User: The target is a Cro/Cl family transcriptional regulator from Photorhabdus: MEFIMMINDMHPSLVKDKDMMNDMVLRSCKVISMKVMPDNVMQVMVTVLLLDGGSEEMLLKWNLMDNRGMAIYKILMEALCAKKDVKIGTVGKVGPLDRDYINYVELSM

The starting binder is a nanobody, numbered sequentially along its chain: QVQLVESGGGLVQSGDSLRLSCTASGRKVIFDFTGWYRQAPGKRRELVADITSNGETAYADSVKGRFTISRDNTKDTVYLQMNSLKPEDTAVYYCNAFTSWTGDDYWGKGTQVTVSS

Computed backbone of the complex, before any changes:
């Protein structure tokens, strides 16, 4: 109860981090491109093609200075190179540019 | 540890201006974005304005043209200049920042802004 109430008072993008393995909404997509943004953030711009045929630019919740960001990056790169579908979880669109942040990836047969 | 500290709130009259400050301290990180939210009694917290590390901004329609968000990287500070204040701007104003360096967002404790008619 208290945890959920505290999360409800915060920006929606972070509500799912502690519960990502439970009722996570995953989106199936193909990775079209990945750009490492070399300024001080070390962020990755990931362009995905969603099942509905639309494309979307996303970022990583953890940049490449964090092992979690690097792990997500490596799985996405494998999906891109192997031309395989990937399932992704995200925090929701946030910030002035209204972009989503990837916090979960799943690559399987 | 990252801490956000707000200042600059207070009681003013309709039409007055206020400038809020949000200063980051502790561990040195670059925030992907920093912004201001507000919450009036009985209402949901709403985004007022935010700004990226590169200077891109967005504003709620209710404050566009009256409020300006800006940043001073030399002081790790983000400002909200609030002009032509109205009684409906009365709220607790919260600073929020997100960094992909930790994957966390951070909130200040809030500062009260009260605009009397």
């Amino acid at each position: 109860m208290e945890f959920i109430m505290m999360i409800n008072d915060m920006h929606p993008s972070l509500v799912k981090d502690k519960d990502m393995m439970n009722d996570m909404v995953l989106r199936s997509c193909k990775v079209i491109s990945m750009k490492v943004m070399p300024d001080n953030v070390m962020q990755v711009m990931v362009t995905v093609l969603l099942l509905d045929g639309g494309s979307e630019e996303m970022l990583l919740k953890w940049n490449l200075m964090d092992n979690r960001g690097m792990a997500i990056y490596k799985i996405l790169m494998e999906a891109l190179c192997a031309k395989k579908d990937v399932k992704i979880g995200t925090v929701g669109k946030v910030g002035p540019l209204d972009r989503d942040y990837i916090n979960y990836v799943e690559l399987s047969m | 540890q990252v801490q956000l500290v707000e200042s600059g709130g207070g009681l003013v009259q309709s039409g007055d201006s206020l400038r809020l400050s949000c200063t980051a301290s502790g561990r040195k990180v670059i925030f992907d974005f920093t912004g201001w939210y507000r919450q009036a009694p009985g209402k949901r917290r709403e985004l007022v304005a935010d700004i990226t590390s590169n200077g891109e901004t967005a504003y709620a329609d209710s404050v566009k043209g009256r409020f300006t968000i800006s940043r001073d990287n030399t002081k790790d500070t983000v400002y909200l200049q609030m002009n032509s204040l109205k009684p409906e701007d009365t709220a607790v104003y919260y600073c929020n920042a997100f960094t992909s360096w930790t994957g966390d967002d951070y909130w200040g404790k809030g500062t009260q802004v009260t605009v009397s008619s």

How does it sit?

Expert: It binds mostly target loops in the model. The binder's Phe33 lies against Val94, Gly95, Pro96 and Tyr101, with CDR2 alongside at Pro96 and Leu97. Its CDR3 meets the target's Leu14 and the stretch from Lys61 to Asn63, its Ile30 touches Asn40 and Val41, and its framework rests on His11. All structures and binding effects here are computed, not measured.

User: What does Ser100Ile/Trp101Lys do to the binder?

Expert: It is predicted to be strongly deleterious, leaving no reliable pose. In CDR3, Ser100 sits against the target's Trp62 and hydrogen-bonds to Asn63, while Trp101 only grazes the surface. Isoleucine adds bulk and removes a hydroxyl, but the lysine may contribute too.

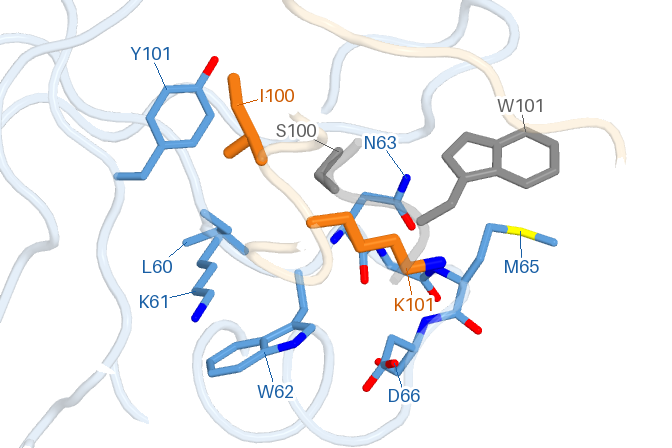
Ser100Ile/Trp101Lys laid onto the earlier pose near Trp62 and Asn63, with old side chains gray, new ones orange and target residues blue. The close-ups each come from a single predicted structure, whose polar contacts are dashed; the discussion ignores those that don't recur across predictions.

User: And Thr102Trp/Gly103Tyr?

Expert: This pair is also predicted to be strongly deleterious, and its placement is uncertain. Thr102 makes a backbone hydrogen bond with the target's Trp62, and Gly103 skims Lys61 and Trp62. Large rings may crowd this part of CDR3 or change its shape.

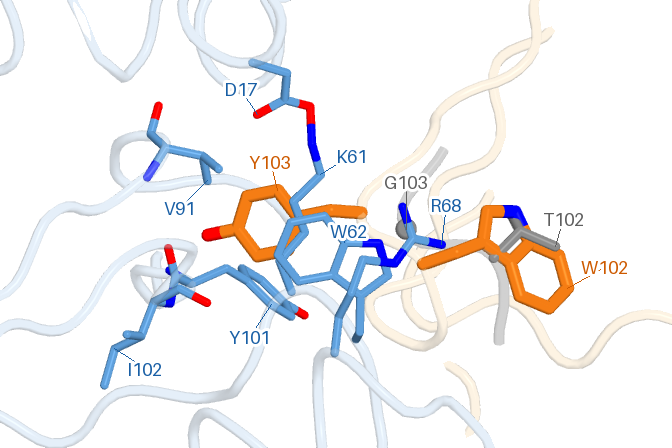
Thr102Trp/Gly103Tyr laid onto the earlier pose, near the target's Lys61 and Trp62.

User: What about Trp101Gln/Asp105Thr?

Expert: It is predicted to be strongly beneficial and becomes the best design so far. Where Trp101 only brushed the target's Asn40, Asn63 and Asp66, Gln101 settles against Met65. Thr105 gives up the aspartate's contact with the target's Leu14. A slimmer, flexible residue may suit position 101, though either CDR3 edit could be responsible.

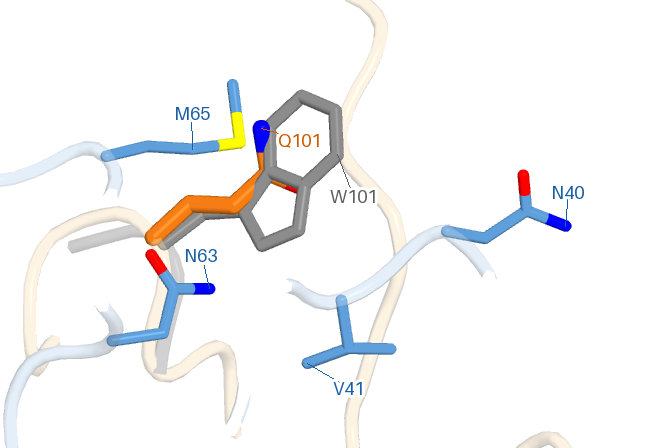
Trp101Gln with the target's Asn40, Val41, Asn63 and Met65.

User: With those carried forward, how does Phe98Val fare?

Expert: It is predicted to be highly deleterious, with no dependable pose. This CDR3 ring lies against the target's Lys61 and Tyr101, and valine is probably too short to reach across them.

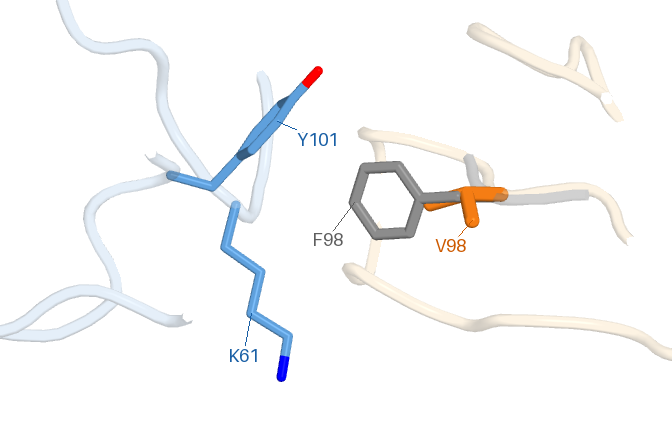
Phe98Val laid onto the earlier pose, beside the target's Lys61 and Tyr101.

User: What happens with Thr57Phe?

Expert: The edit is predicted to be beneficial, and it joins Gln101 and Thr105 in the best design so far. Both the old and new CDR2 residues only graze the target's Pro96, so the contacts don't explain the gain.

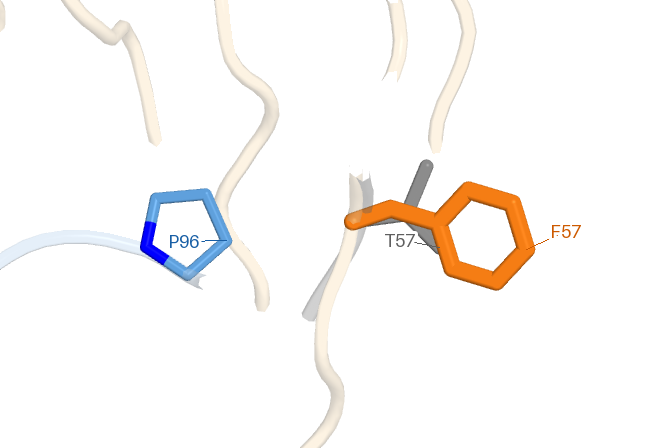
Thr57Phe beside the target's Pro96.

User: And Ile30Thr/Ser53Asp on that design?

Expert: Together they are predicted to be neutral and are not kept. In CDR1, Thr30 rests on the target's Val41 as Ile30 did. In CDR2, Asp53 lies against Val41, which Ser53 hardly reached. This edge seems to tolerate polar residues, unless the effects cancel.

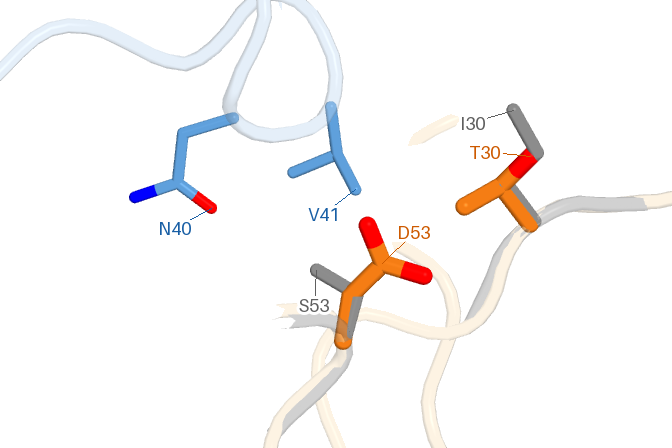
Ile30Thr/Ser53Asp near the target's Asn40 and Val41.

User: What does Ala58Tyr/Gln101Gly do?

Expert: It is predicted to be strongly deleterious, and the model cannot place it confidently. Ala58 in CDR2 sits on the target's Pro96, where tyrosine may not fit. Glycine removes the side chain that meets the target's Met65 and could loosen CDR3.

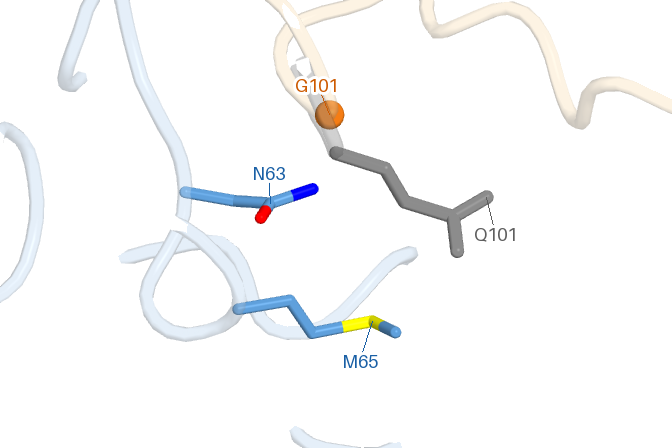
Gln101Gly near the target's Asn63 and Met65.

User: How about Asn96Trp/Thr105Val?

Expert: This variant is predicted to be neutral, so it is set aside. Neither original CDR3 residue holds a steady contact. In a shifted pose, Trp96 meets the target's Met20 and Val94, and Val105 meets Met20 and Met21. The binder's Tyr37 and Phe98 also reach Met20 and Met21 respectively, and its Arg45 forms a salt bridge with Asp17. Extra contacts need not improve predicted binding.

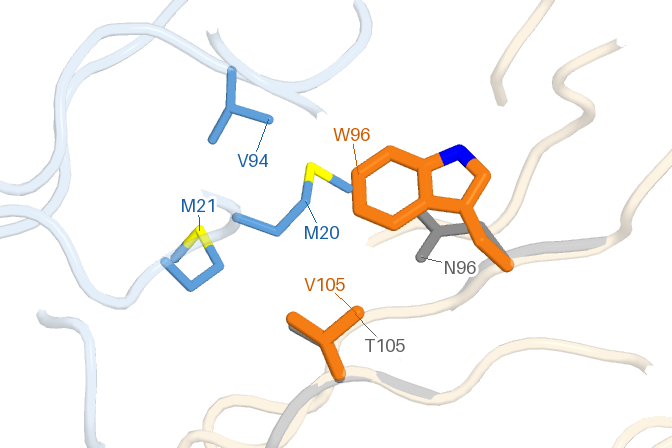
Asn96Trp/Thr105Val by the target's Met20, Met21 and Val94, with the old binder laid onto the new pose.

User: And Phe33Leu/Ser100Tyr?

Expert: The pair is predicted to be severely deleterious, with no trustworthy pose. Leucine removes the CDR1 ring that covers the target's Val94 to Pro96 and Tyr101, while tyrosine puts a large ring where serine bonds to Asn63. Either could unseat the binder.

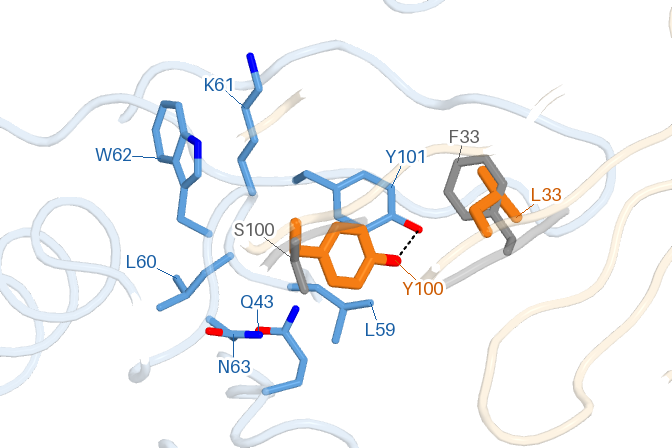
Phe33Leu/Ser100Tyr with the target's Trp62, Asn63 and Tyr101.

User: What is the effect of Ile51Thr/Phe98Trp?

Expert: It is predicted to be strongly deleterious, and no clear binding mode emerges. Ile51 in CDR2 hardly touches the target's Pro96 but may support the nanobody's fold. Tryptophan could be too large for the space by the target's Lys61 and Tyr101, though this variant cannot separate those explanations.

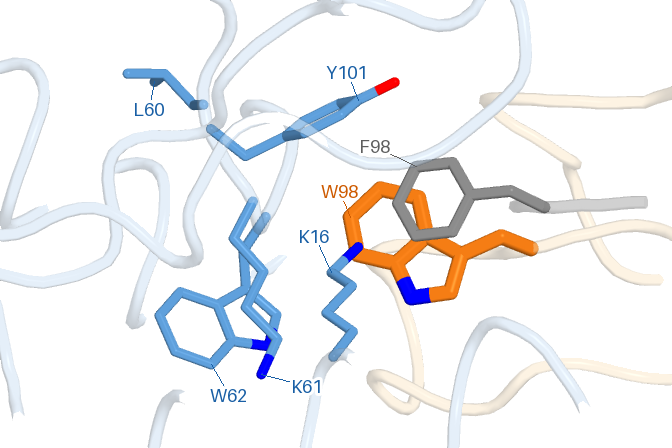
Phe98Trp near the target's Lys61, Trp62 and Tyr101.

User: What about Phe98His alone?

Expert: Histidine is predicted to be highly deleterious here, leaving the pose uncertain. It retains a ring, but a smaller, more polar one, which probably suits the target's Tyr101 and the hydrocarbon part of Lys61 less well.

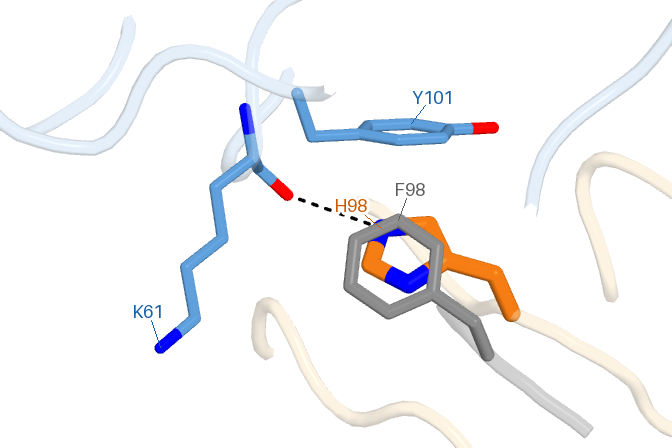
Phe98His beside the target's Lys61 and Tyr101.

User: How does Thr52Tyr fare?

Expert: It is predicted to be strongly deleterious. Thr52 in CDR2 rests on the target's Pro96, whereas Tyr52 lies on Leu97 and the pose shifts. The binder's Leu47 picks up Pro96, but its Phe33 loses Gly95 and Pro96, and its Asp50 loses Gly95. The larger side chain seems to lever its neighbours off this loop.

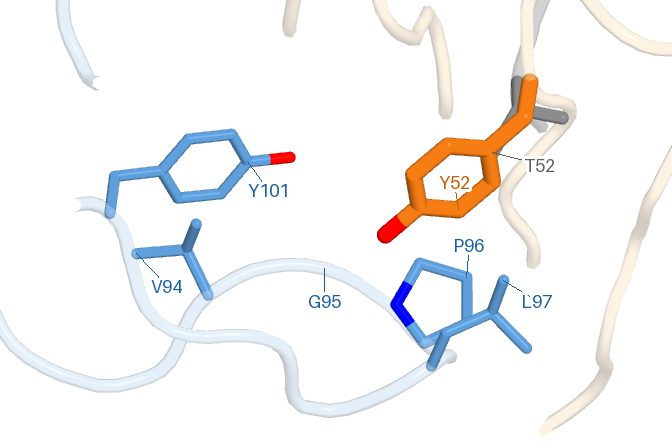
Thr52Tyr along the target's Val94 to Leu97 and Tyr101.

User: And Gln101Gly/Thr102Glu?

Expert: This combination is predicted to be strongly deleterious, without a dependable pose. Glycine again removes the side chain facing the target's Met65, and glutamate adds charge where the backbone bonds to Trp62. Both variants containing Gly101 fare poorly, but each carries another edit.

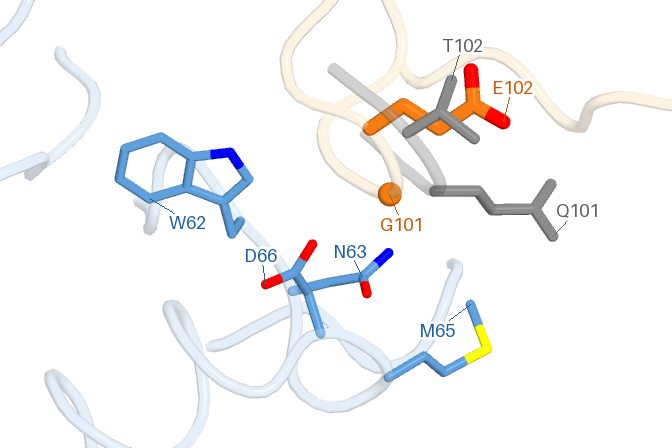
Gln101Gly/Thr102Glu near the target's Trp62, Asn63, Met65 and Asp66.

User: What does Phe33Leu do by itself?

Expert: Even alone it is predicted to be severely deleterious, with no reliable placement. Leucine is still hydrophobic, so the target's Val94, Gly95, Pro96 and Tyr101 appear to need the broad, flat face of a ring.

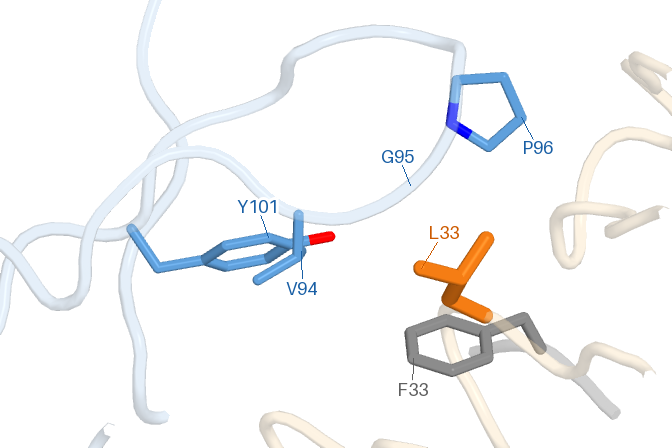
Phe33Leu with the target's Val94, Gly95, Pro96 and Tyr101.

User: And Phe33Thr/Ser53Trp?

Expert: It is predicted to be strongly deleterious, and the pose is again unresolved. Threonine covers even less than leucine, which could be explanation enough. Tryptophan adds bulk where Ser53 skims the target's Asn40 and Val41, but its own effect is unknown.

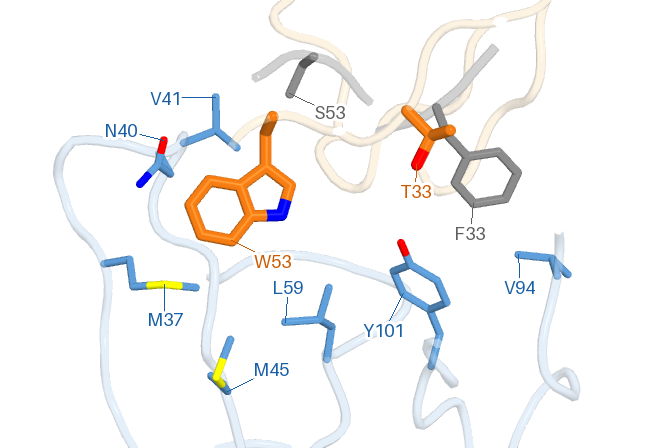
Phe33Thr/Ser53Trp near the target's Asn40, Val41, Val94 and Tyr101.

User: What about Ser100Ala?

Expert: This small edit is predicted to be highly deleterious, leaving no convincing pose. Ser100 bonds to the target's Asn63 both backbone to backbone and through a further hydrogen bond. Alanine removes only the hydroxyl, suggesting that this group matters. Isoleucine lacks it too, and tyrosine holds its own much farther out.

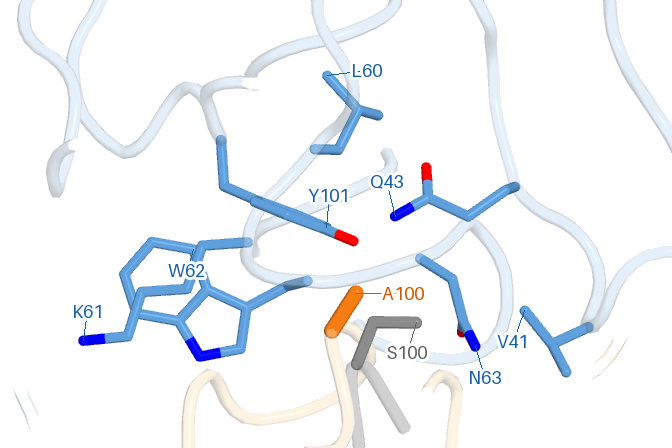
Ser100Ala laid onto the earlier pose, near the target's Trp62 and Asn63.

User: How does Phe98Met fare?

Expert: It is predicted to be strongly deleterious, with an uncertain pose. Methionine is long and hydrophobic, but flexible and ringless. With valine and histidine, it suggests that the target's Lys61 and Tyr101 favor phenylalanine's combination of size, flatness and nonpolar surface.

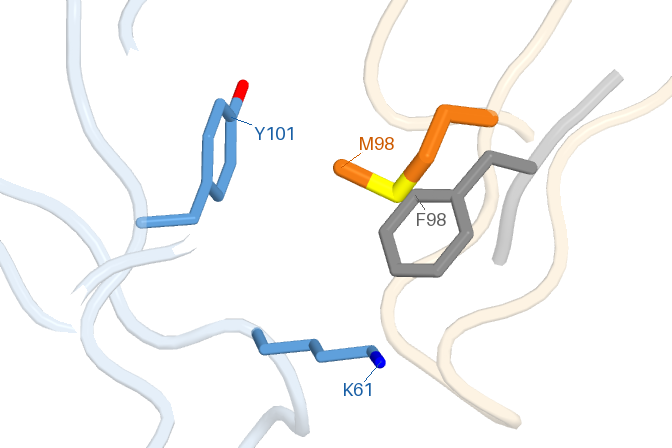
Phe98Met beside the target's Lys61 and Tyr101.

User: And Asn54Lys?

Expert: It is predicted to be neutral and is not carried forward. Asn54 in CDR2 hydrogen-bonds to the target's Asn40, while lysine simply lies against that residue. The bond appears dispensable, or the new contact makes up for it.

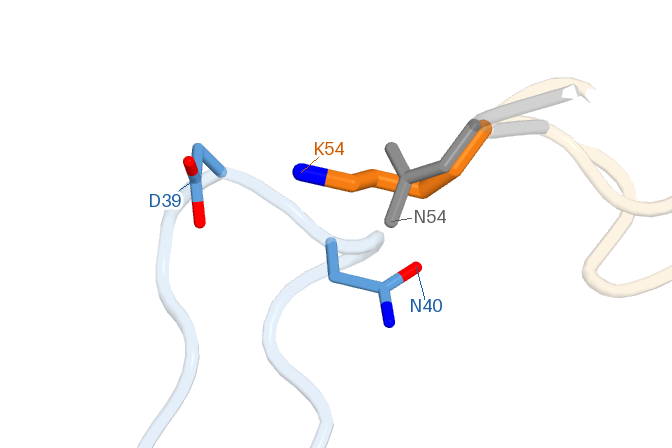
Asn54Lys near the target's Asp39 and Asn40.

User: What does Phe33His do?

Expert: The swap is predicted to be strongly deleterious, and the binder finds no well-defined position. Histidine is flat but smaller and more polar, probably a poor match for the target's Val94 to Pro96 and Tyr101. Taken with leucine, it suggests that neither a ring nor hydrophobicity alone suffices.

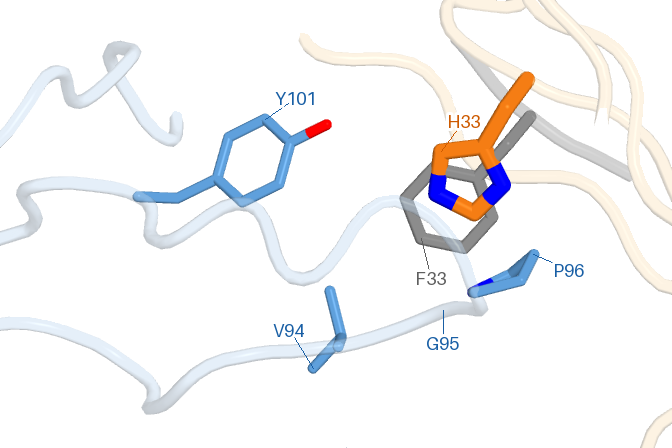
Phe33His with the target's Val94, Gly95, Pro96 and Tyr101.

User: Which design is best overall?

Expert: The one carrying Thr57Phe/Trp101Gln/Asp105Thr, which has a confidently modelled interface and is predicted to be far better than the start: QVQLVESGGGLVQSGDSLRLSCTASGRKVIFDFTGWYRQAPGKRRELVADITSNGEFAYADSVKGRFTISRDNTKDTVYLQMNSLKPEDTAVYYCNAFTSQTGDTYWGKGTQVTVSS

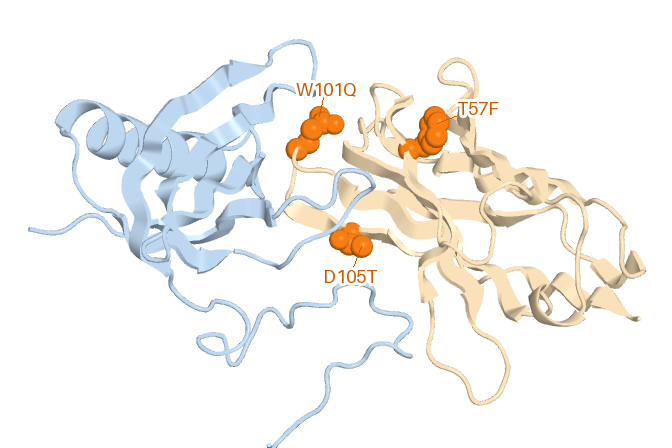
The final complex, with the target pale blue, the binder pale orange and side chains that differ from the start as orange spheres.

User: What does this target want from a binder?

Expert: The predictions favor phenylalanine at binder positions 33 and 98, the first over the target's Val94 to Pro96 and Tyr101, the second against Lys61 and Tyr101. They also favor serine at 100, hydrogen-bonded to the target's Asn63, with Thr102 holding Trp62 through the backbone. Beside the target's Pro96, a compact residue suits binder position 52, and possibly 58.

The predicted gains come from Gln101, against the target's Met65, together with Thr105, and from Phe57, for reasons the contacts leave open. Binder positions 30, 53 and 54, near the target's Asn40 and Val41, appear more tolerant of polar changes.

The predictions argue against replacing Phe33 or Phe98, removing the hydroxyl of Ser100, or putting a large ring at 52. Less certainly, since these edits come only in pairs, they disfavor glycine at 101 and bulky residues at 102 and 103.